Recognition of a DauR-like helix-turn-helix domain by a minibinder

A surface that mixes aromatic rings with charged side chains poses a double problem: a partner must shield the rings from water while leaving the charges paired or solvated. The site studied here, on a transcriptional regulator DauR-like HTH domain-containing protein from Actinomycetota, presented such a mixture. Variants of a 94-residue minibinder were each compared with the working design, the best up to that point. All structures and binding effects came from computation rather than measurement.

Target sequence: MRYCKNVTSYNHPLLKTLVPFAEAIGARLLLPNEVTETDFPLFWNDEIVGGLRRPDLNQALDHLLQTAEQEIGTSRENMSRLEKQRAVTLLNEWGAFTLRKSVEDVAEALSVSRFTIYNYLEHAEQN

Starting binder: SLELVLKFDSDVSNDELKEVLDEMYDFLDDNDFKFVRFVIESGEPELDDNGDFDLTGEGYDKITITFRKGDATVYIIIEKDEDGDVTITFRLEQ

Computed backbone of the complex, before any changes:
């Protein structure tokens, strides 16, 4: 059978054991038919039984950006320079810049250069 | 120490300068350097409506961005002279 019987419930003992680990590190535990080349495969007796997918960093960063928009009261497309600087301060306080490629992604989201994001990070007093 | 110096005449575009800097940032990211400090010496660079810096504009003499990995330090130094020429220096020190 090429597809898993339990889409949202993990019957395989290895997958069940890894649920709390995956939750702790923010990874998605995958069924065998969901595993792609960029995922970490899980083997049991030399057969693939599932995988781990690292967190969707774009979705996590987009959520933080939406939260910043709500706190500031302005959509990212309409933010002034000072509001963008405040957005970077909030994002930094929330740990966004510990994420890989976060400077590049925030720069794109706010329509400024990475040079400008590094300047805003200096003003946020944590770098 | 290792130093790369790139000089651009006054007709360089802001986009060209940003592209060069972005290549330097990509190298630093790929090698796990972490941002440390951003210093503007003399003045304040001009800004566009999006709040993005215009490195071809007036208002600055020297900007230094510092990155670090263990004992290694990288400085990216952007300097603008009276003729409008821009120099970008990538300096690696240990």
């Amino acid at each position: 059978m090429r597809y898993c019987k339990n889409v949202t419930s993990y019957n395989h003992p290895l997958l069940k054991t890894l649920v709390p680990f995956a939750e702790a590190i923010g990874a998605r535990l995958l069924l065998p038919n969901e595993v792609t080349e960029t995922d970490f495969p899980l083997f049991w007796n030399d057969e693939i039984v599932g995988g781990l997918r690292r967190p969707d960093l774009n979705q996590a960063l987009d959520h933080l950006l939406q939260t910043a928009e709500q706190e500031i009261g302005t959509s990212r497309e309409n933010m002034s320079r000072l509001e963008k600087q405040r957005a970077v301060t909030l994002l930094n306080e929330w740990g966004a810049f510990t994420l890989r490629k976060s400077v590049e992604d925030v720069a794109e989201a706010l329509s400024v250069s990475r040079f400008t994001i590094y300047n805003y990070l200096e003003h946020a007093e944590q770098n | 120490s290792l130093e790369l110096v790139l000089k651009f005449d006054s007709d360089v575009s802001n986009d060209e300068l940003k592209e060069v800097l972005d290549e330097m940032y990509d190298f630093l990211d790929d090698n796990d350097f972490k941002f440390v400090r951003f210093v503007i010496e003399s003045g304040e660079p001009e800004l566009d409506d999006n709040g993005d810096f215009d490195l071809t504009g007036e208002g600055y003499d020297k900007i230094t961005i510092t990155f670090r990995k263990g004992d290694a330090t990288v400085y990216i130094i952007i300097e603008k002279d009276e003729d409008g020429d821009v120099t970008i220096t990538f300096r690696l020190e240990q």

1. Asparagine was put in place of Ile65, a binder strand residue that lay against target Phe115. The variant came out far ahead in the prediction and became the working design. Asn65 touched target Tyr118, while binder Ile78 now reached Phe115. Since a polar amide is an unlikely improvement as a hydrophobic partner, the benefit may have come from repacking nearby.

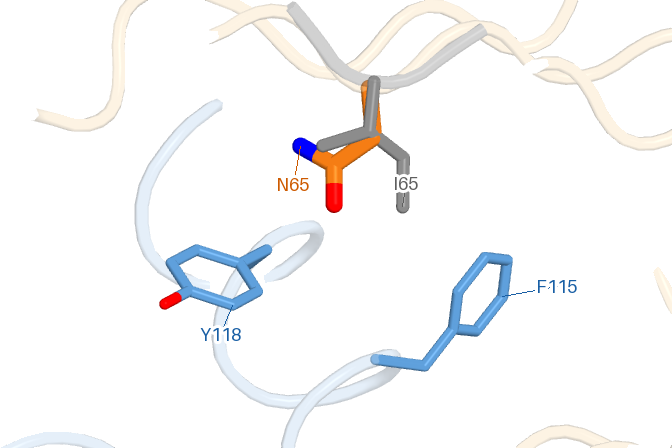
Asparagine (orange) in place of Ile65 (gray), with target Phe115 and Tyr118 (blue). Each close-up shows one of several predicted models, with close polar atoms joined by dashes; only those that persist from model to model count as bonds in the text.

2. Tyrosine was tried in place of Asp22, which formed a salt bridge from the binder's helix to target Arg114. The variant ranked lower and was set aside. Tyr22 touched target Ser113 and still hydrogen-bonded to Arg114, but these neutral contacts apparently could not replace the charge pair.

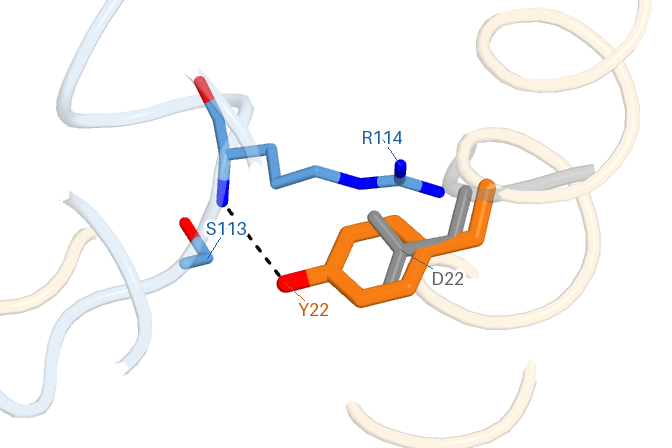
Tyrosine in place of Asp22, with target Ser113 and Arg114.

3. This variant had methionine in place of Tyr25, isoleucine in place of Asp29 and asparagine in place of Val36. Tyr25 had rested against target Arg114, Phe115 and Tyr118; Asp29 had paired with Arg114 near target Glu104; Val36 had grazed target Glu122 and Glu125. The result was a predicted loss, and none was kept. Met25 retained the same neighbors and Asn36 remained peripheral, but Ile29 lacked the salt bridge. Losing that charge or the tyrosine ring could have been responsible.

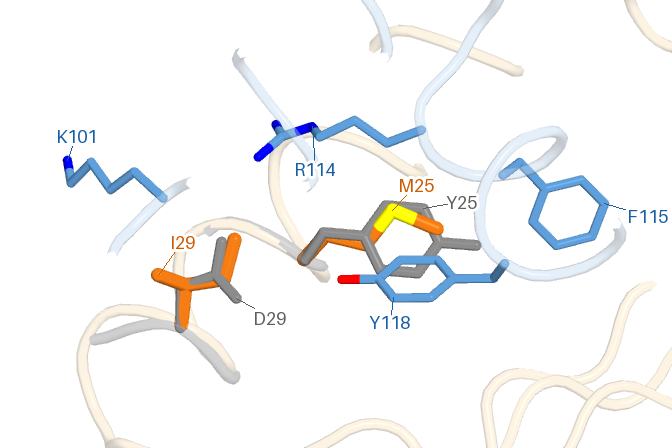
Methionine in place of Tyr25 and isoleucine in place of Asp29, with target Lys101, Arg114, Phe115 and Tyr118.

4. Isoleucine went in place of Phe53, a binder loop residue that touched target Phe115 and Asn119 and made a backbone hydrogen bond to target Thr116. The modelled interface improved, and the swap was kept. Ile53 preserved these contacts, while binder Lys18 gained a hydrogen bond to target Ser113 and contact with Phe115. The smaller side chain perhaps let the surfaces settle closer.

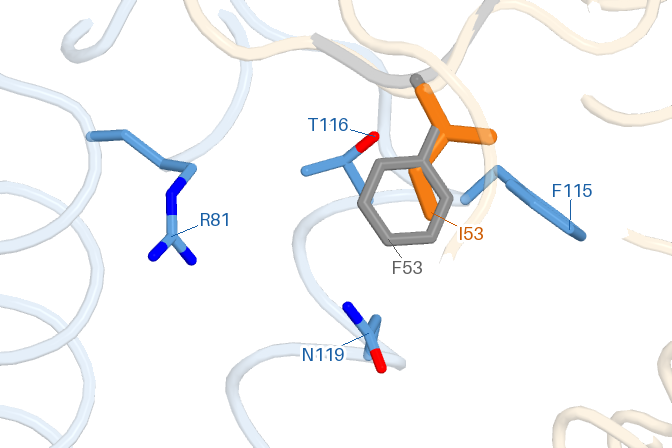
Isoleucine in place of Phe53, with target Arg81, Phe115, Thr116 and Asn119.

5. Alanine was put in place of Val20, a binder helix residue with no lasting target contact. The prediction was essentially unchanged, and valine stayed. Alanine also lay clear of the target, which probably explained the indifference.

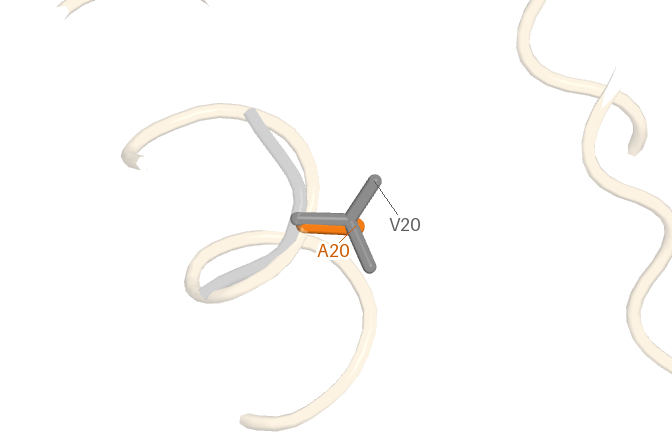
Alanine in place of Val20, with no target residue near enough to show.

6. Arginine was tried in place of Phe35, which leaned from a binder strand onto target Tyr118, Leu121 and Glu122. The swap was predicted to diminish binding and was dropped. Arg35 still touched Tyr118 and Leu121 and formed a salt bridge with target Glu125, while binder Arg37 paired with Glu122. Water competes for surface charges, so these pairs were plausibly worth less than the aromatic packing.

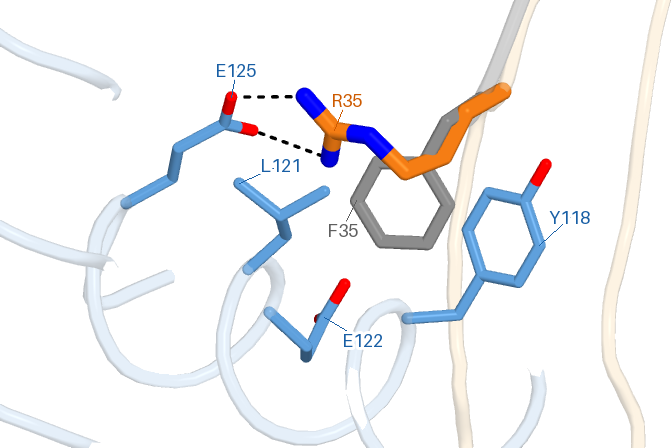
Arginine in place of Phe35, with target Tyr118, Leu121, Glu122 and Glu125.

7. Valine went in place of Leu55, a binder loop residue bordering target Phe115. The two designs ranked about level, and leucine was retained. Valine still reached the ring, suggesting that either aliphatic side chain sufficed.

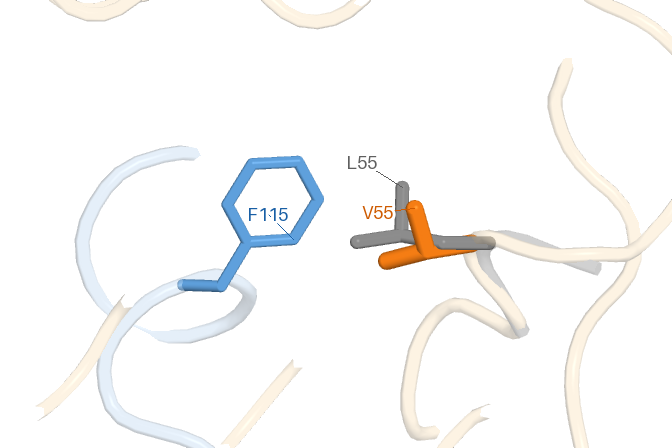
Valine in place of Leu55, with target Phe115.

8. Glutamate was put in place of Asp32, a binder loop residue that only brushed target Arg100. No clear predicted gain or loss followed, and the working design stood. Glu32 found no regular partner, consistent with a position at the margin of the site.

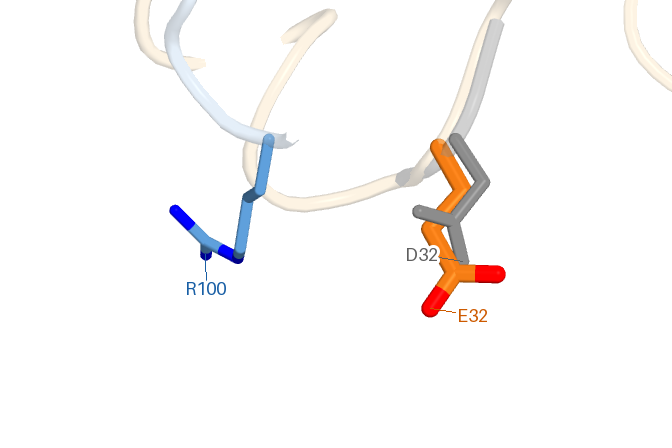
Glutamate in place of Asp32, with target Arg100.

9. Valine was tried in place of Thr56, a binder loop residue without a consistent target partner. The ranking hardly moved, and threonine stayed. Val56 did not engage the target either, so exchanging a hydroxyl for a methyl presumably left the interface undisturbed.

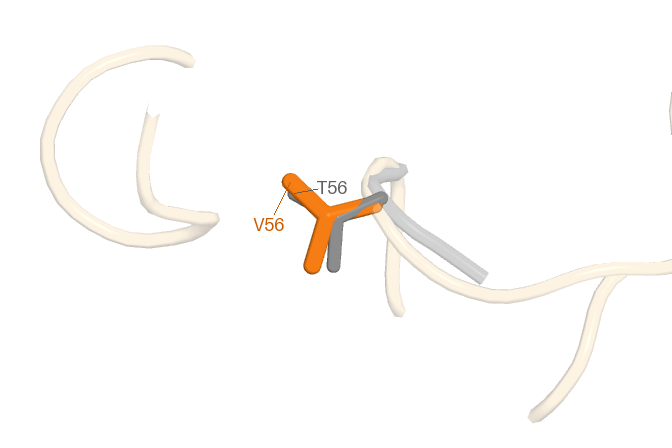
Valine in place of Thr56, with no target residue near enough to show.

10. Histidine went in place of Phe38, a binder strand residue nestled among target Phe115, Tyr118, Asn119 and Glu122. The modelled interface deteriorated, and the swap was rejected. His38 kept those neighbors and added a hydrogen bond to Asn119, but binder Phe35 lost touch with Glu122, and binder Asn65 with Tyr118. The new bond probably did not repay the cost of burying a smaller, more polar ring.

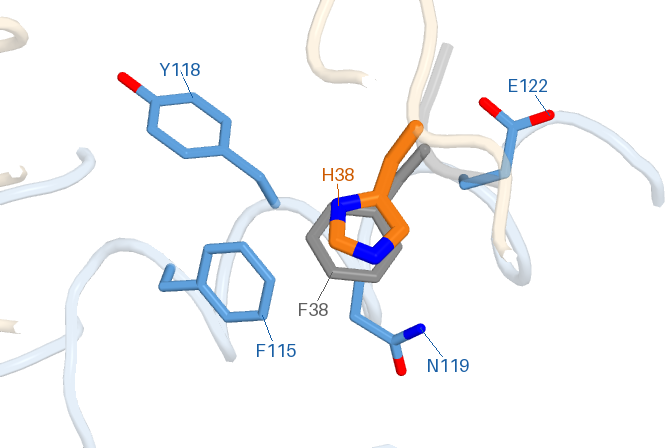
Histidine in place of Phe38, with target Phe115, Tyr118, Asn119 and Glu122.

11. This variant had threonine in place of Phe38, valine in place of Asp52 and methionine in place of Phe67. Phe38 had made the contacts just described, Asp52 had hydrogen-bonded from the loop to target Ser113 and Thr116, and Phe67 had met target Tyr118 from a strand. The variant came out far behind in the prediction and was discarded. It could not be placed reliably on the target, so its contacts were unknown. Removing aromatic packing and a polar anchor together may have been too much, though no single swap could be blamed.

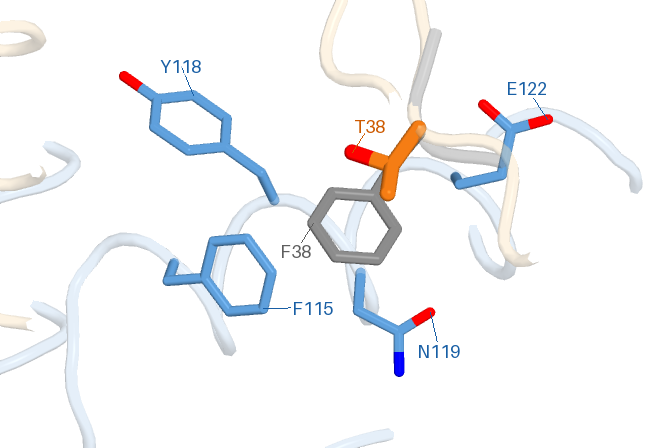
Threonine in place of Phe38, overlaid on the earlier design's pose, with target Phe115, Tyr118, Asn119 and Glu122.

12. This variant had histidine in place of Arg37, tryptophan in place of Phe38 and tyrosine in place of Leu47. Arg37 had skimmed target Glu122, its strand neighbor Phe38 had contacted the target's Phe115, Tyr118, Asn119 and Glu122, and Leu47 in the loop had touched target Arg81. A predicted gain resulted, and all three entered the working design. His37 hydrogen-bonded to Glu122, Trp38 to the Phe115 backbone and Tyr47 to Asn119. Any of these bonds might have helped, but their contributions were not separated.

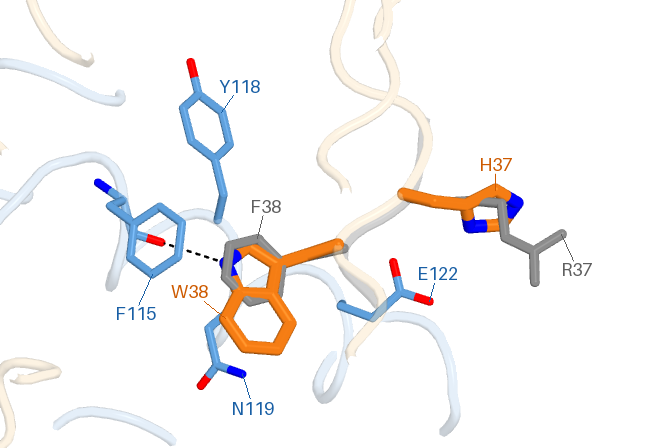
Tryptophan in place of Phe38 and histidine in place of Arg37, with target Phe115, Tyr118, Asn119 and Glu122.

13. Phenylalanine was put back in place of Trp38, which had hydrogen-bonded to the backbone of target Phe115. The variant ranked about equally, so tryptophan stayed. Phe38 had the same packing partners without that bond, and the bond from binder His37 to target Glu122 also vanished. The preceding gain therefore seemed to owe little to tryptophan and more to binder His37, Tyr47 or both.

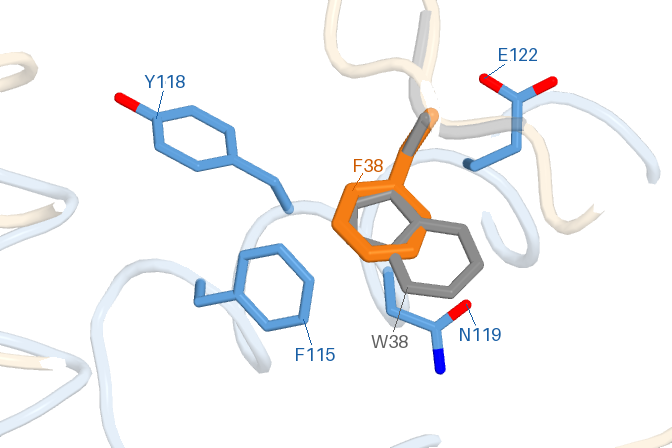
Phenylalanine in place of Trp38, with target Phe115, Tyr118, Asn119 and Glu122.

14. Arginine went in place of Tyr25, the binder helix residue spanning target Arg114, Phe115 and Tyr118. The predicted loss was large, and tyrosine was retained. Arg25 hydrogen-bonded to Tyr118 but no longer touched Phe115, and binder Trp38 lost its bond to the Phe115 backbone. The likely causes were poorer aromatic packing and a positive charge set beside Arg114.

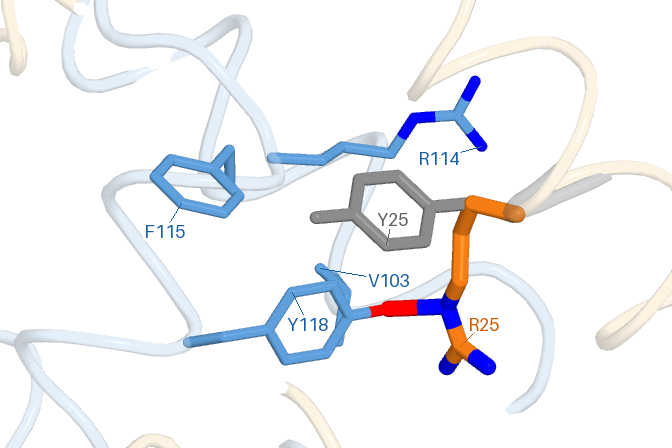
Arginine in place of Tyr25, with target Val103, Arg114, Phe115 and Tyr118.

15. Glycine was tried in place of Asn50, a binder loop residue with a backbone hydrogen bond to target Lys84. Predicted binding held about steady, and asparagine stayed. Gly50 made the same bond, which apparently needed no side chain.

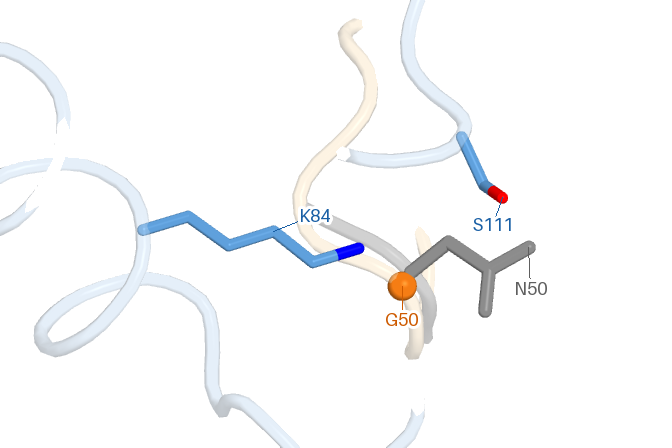
Glycine in place of Asn50, with target Lys84 and Ser111.

16. Tryptophan was put in place of Phe35, which in the working design rested on target Tyr118. The variant came out roughly even in the prediction and was not adopted. Trp35 additionally reached target Leu121, Glu122 and Glu125, while binder His37 lost its bond to Glu122. The broader contact may have added little, or been offset by that loss.

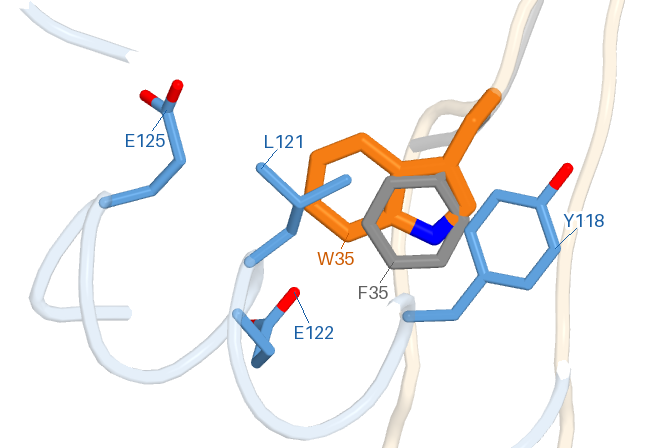
Tryptophan in place of Phe35, with target Tyr118, Leu121, Glu122 and Glu125.

The best design overall was variant 12, which carried Asn65, Ile53, His37, Trp38 and Tyr47 and ranked far higher than the start.

Final binder: SLELVLKFDSDVSNDELKEVLDEMYDFLDDNDFKFVHWVIESGEPEYDDNGDIDLTGEGYDKITNTFRKGDATVYIIIEKDEDGDVTITFRLEQ

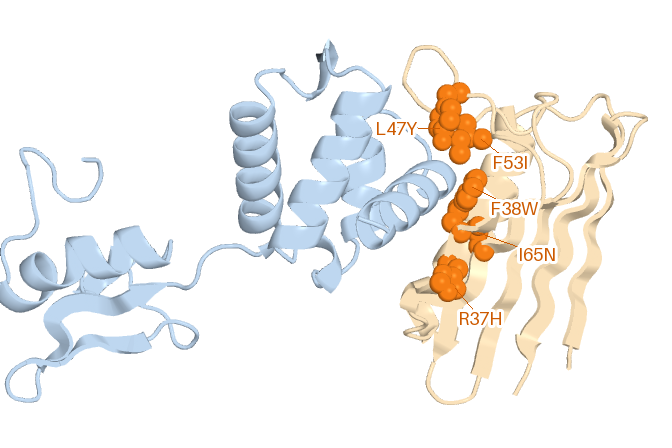
The final complex, with the target pale blue, the binder pale orange and side chains that differ from the start as orange spheres.

The predictions favored a binder that enclosed target Phe115 and Tyr118 in largely hydrophobic side chains: tyrosine at binder position 25, and phenylalanine or tryptophan at 35 and 38. Around Phe115, isoleucine was preferred to phenylalanine at binder position 53, and leucine or valine served at 55. Hydrophobicity was not favored everywhere, since asparagine far outranked isoleucine at 65.

Around this center, the favored binder paired Asp22 with target Arg114. It also used Asp26 and Asp29 for that arginine, Asp52 for target Ser113 and Thr116, His37 for target Glu122 and Tyr47 for target Asn119, although none of these was tested alone. The swaps to avoid, as modelled, were tyrosine for the acid at binder position 22, arginine at 25 or 35, and histidine at 38, even though each offered a new hydrogen bond or salt bridge.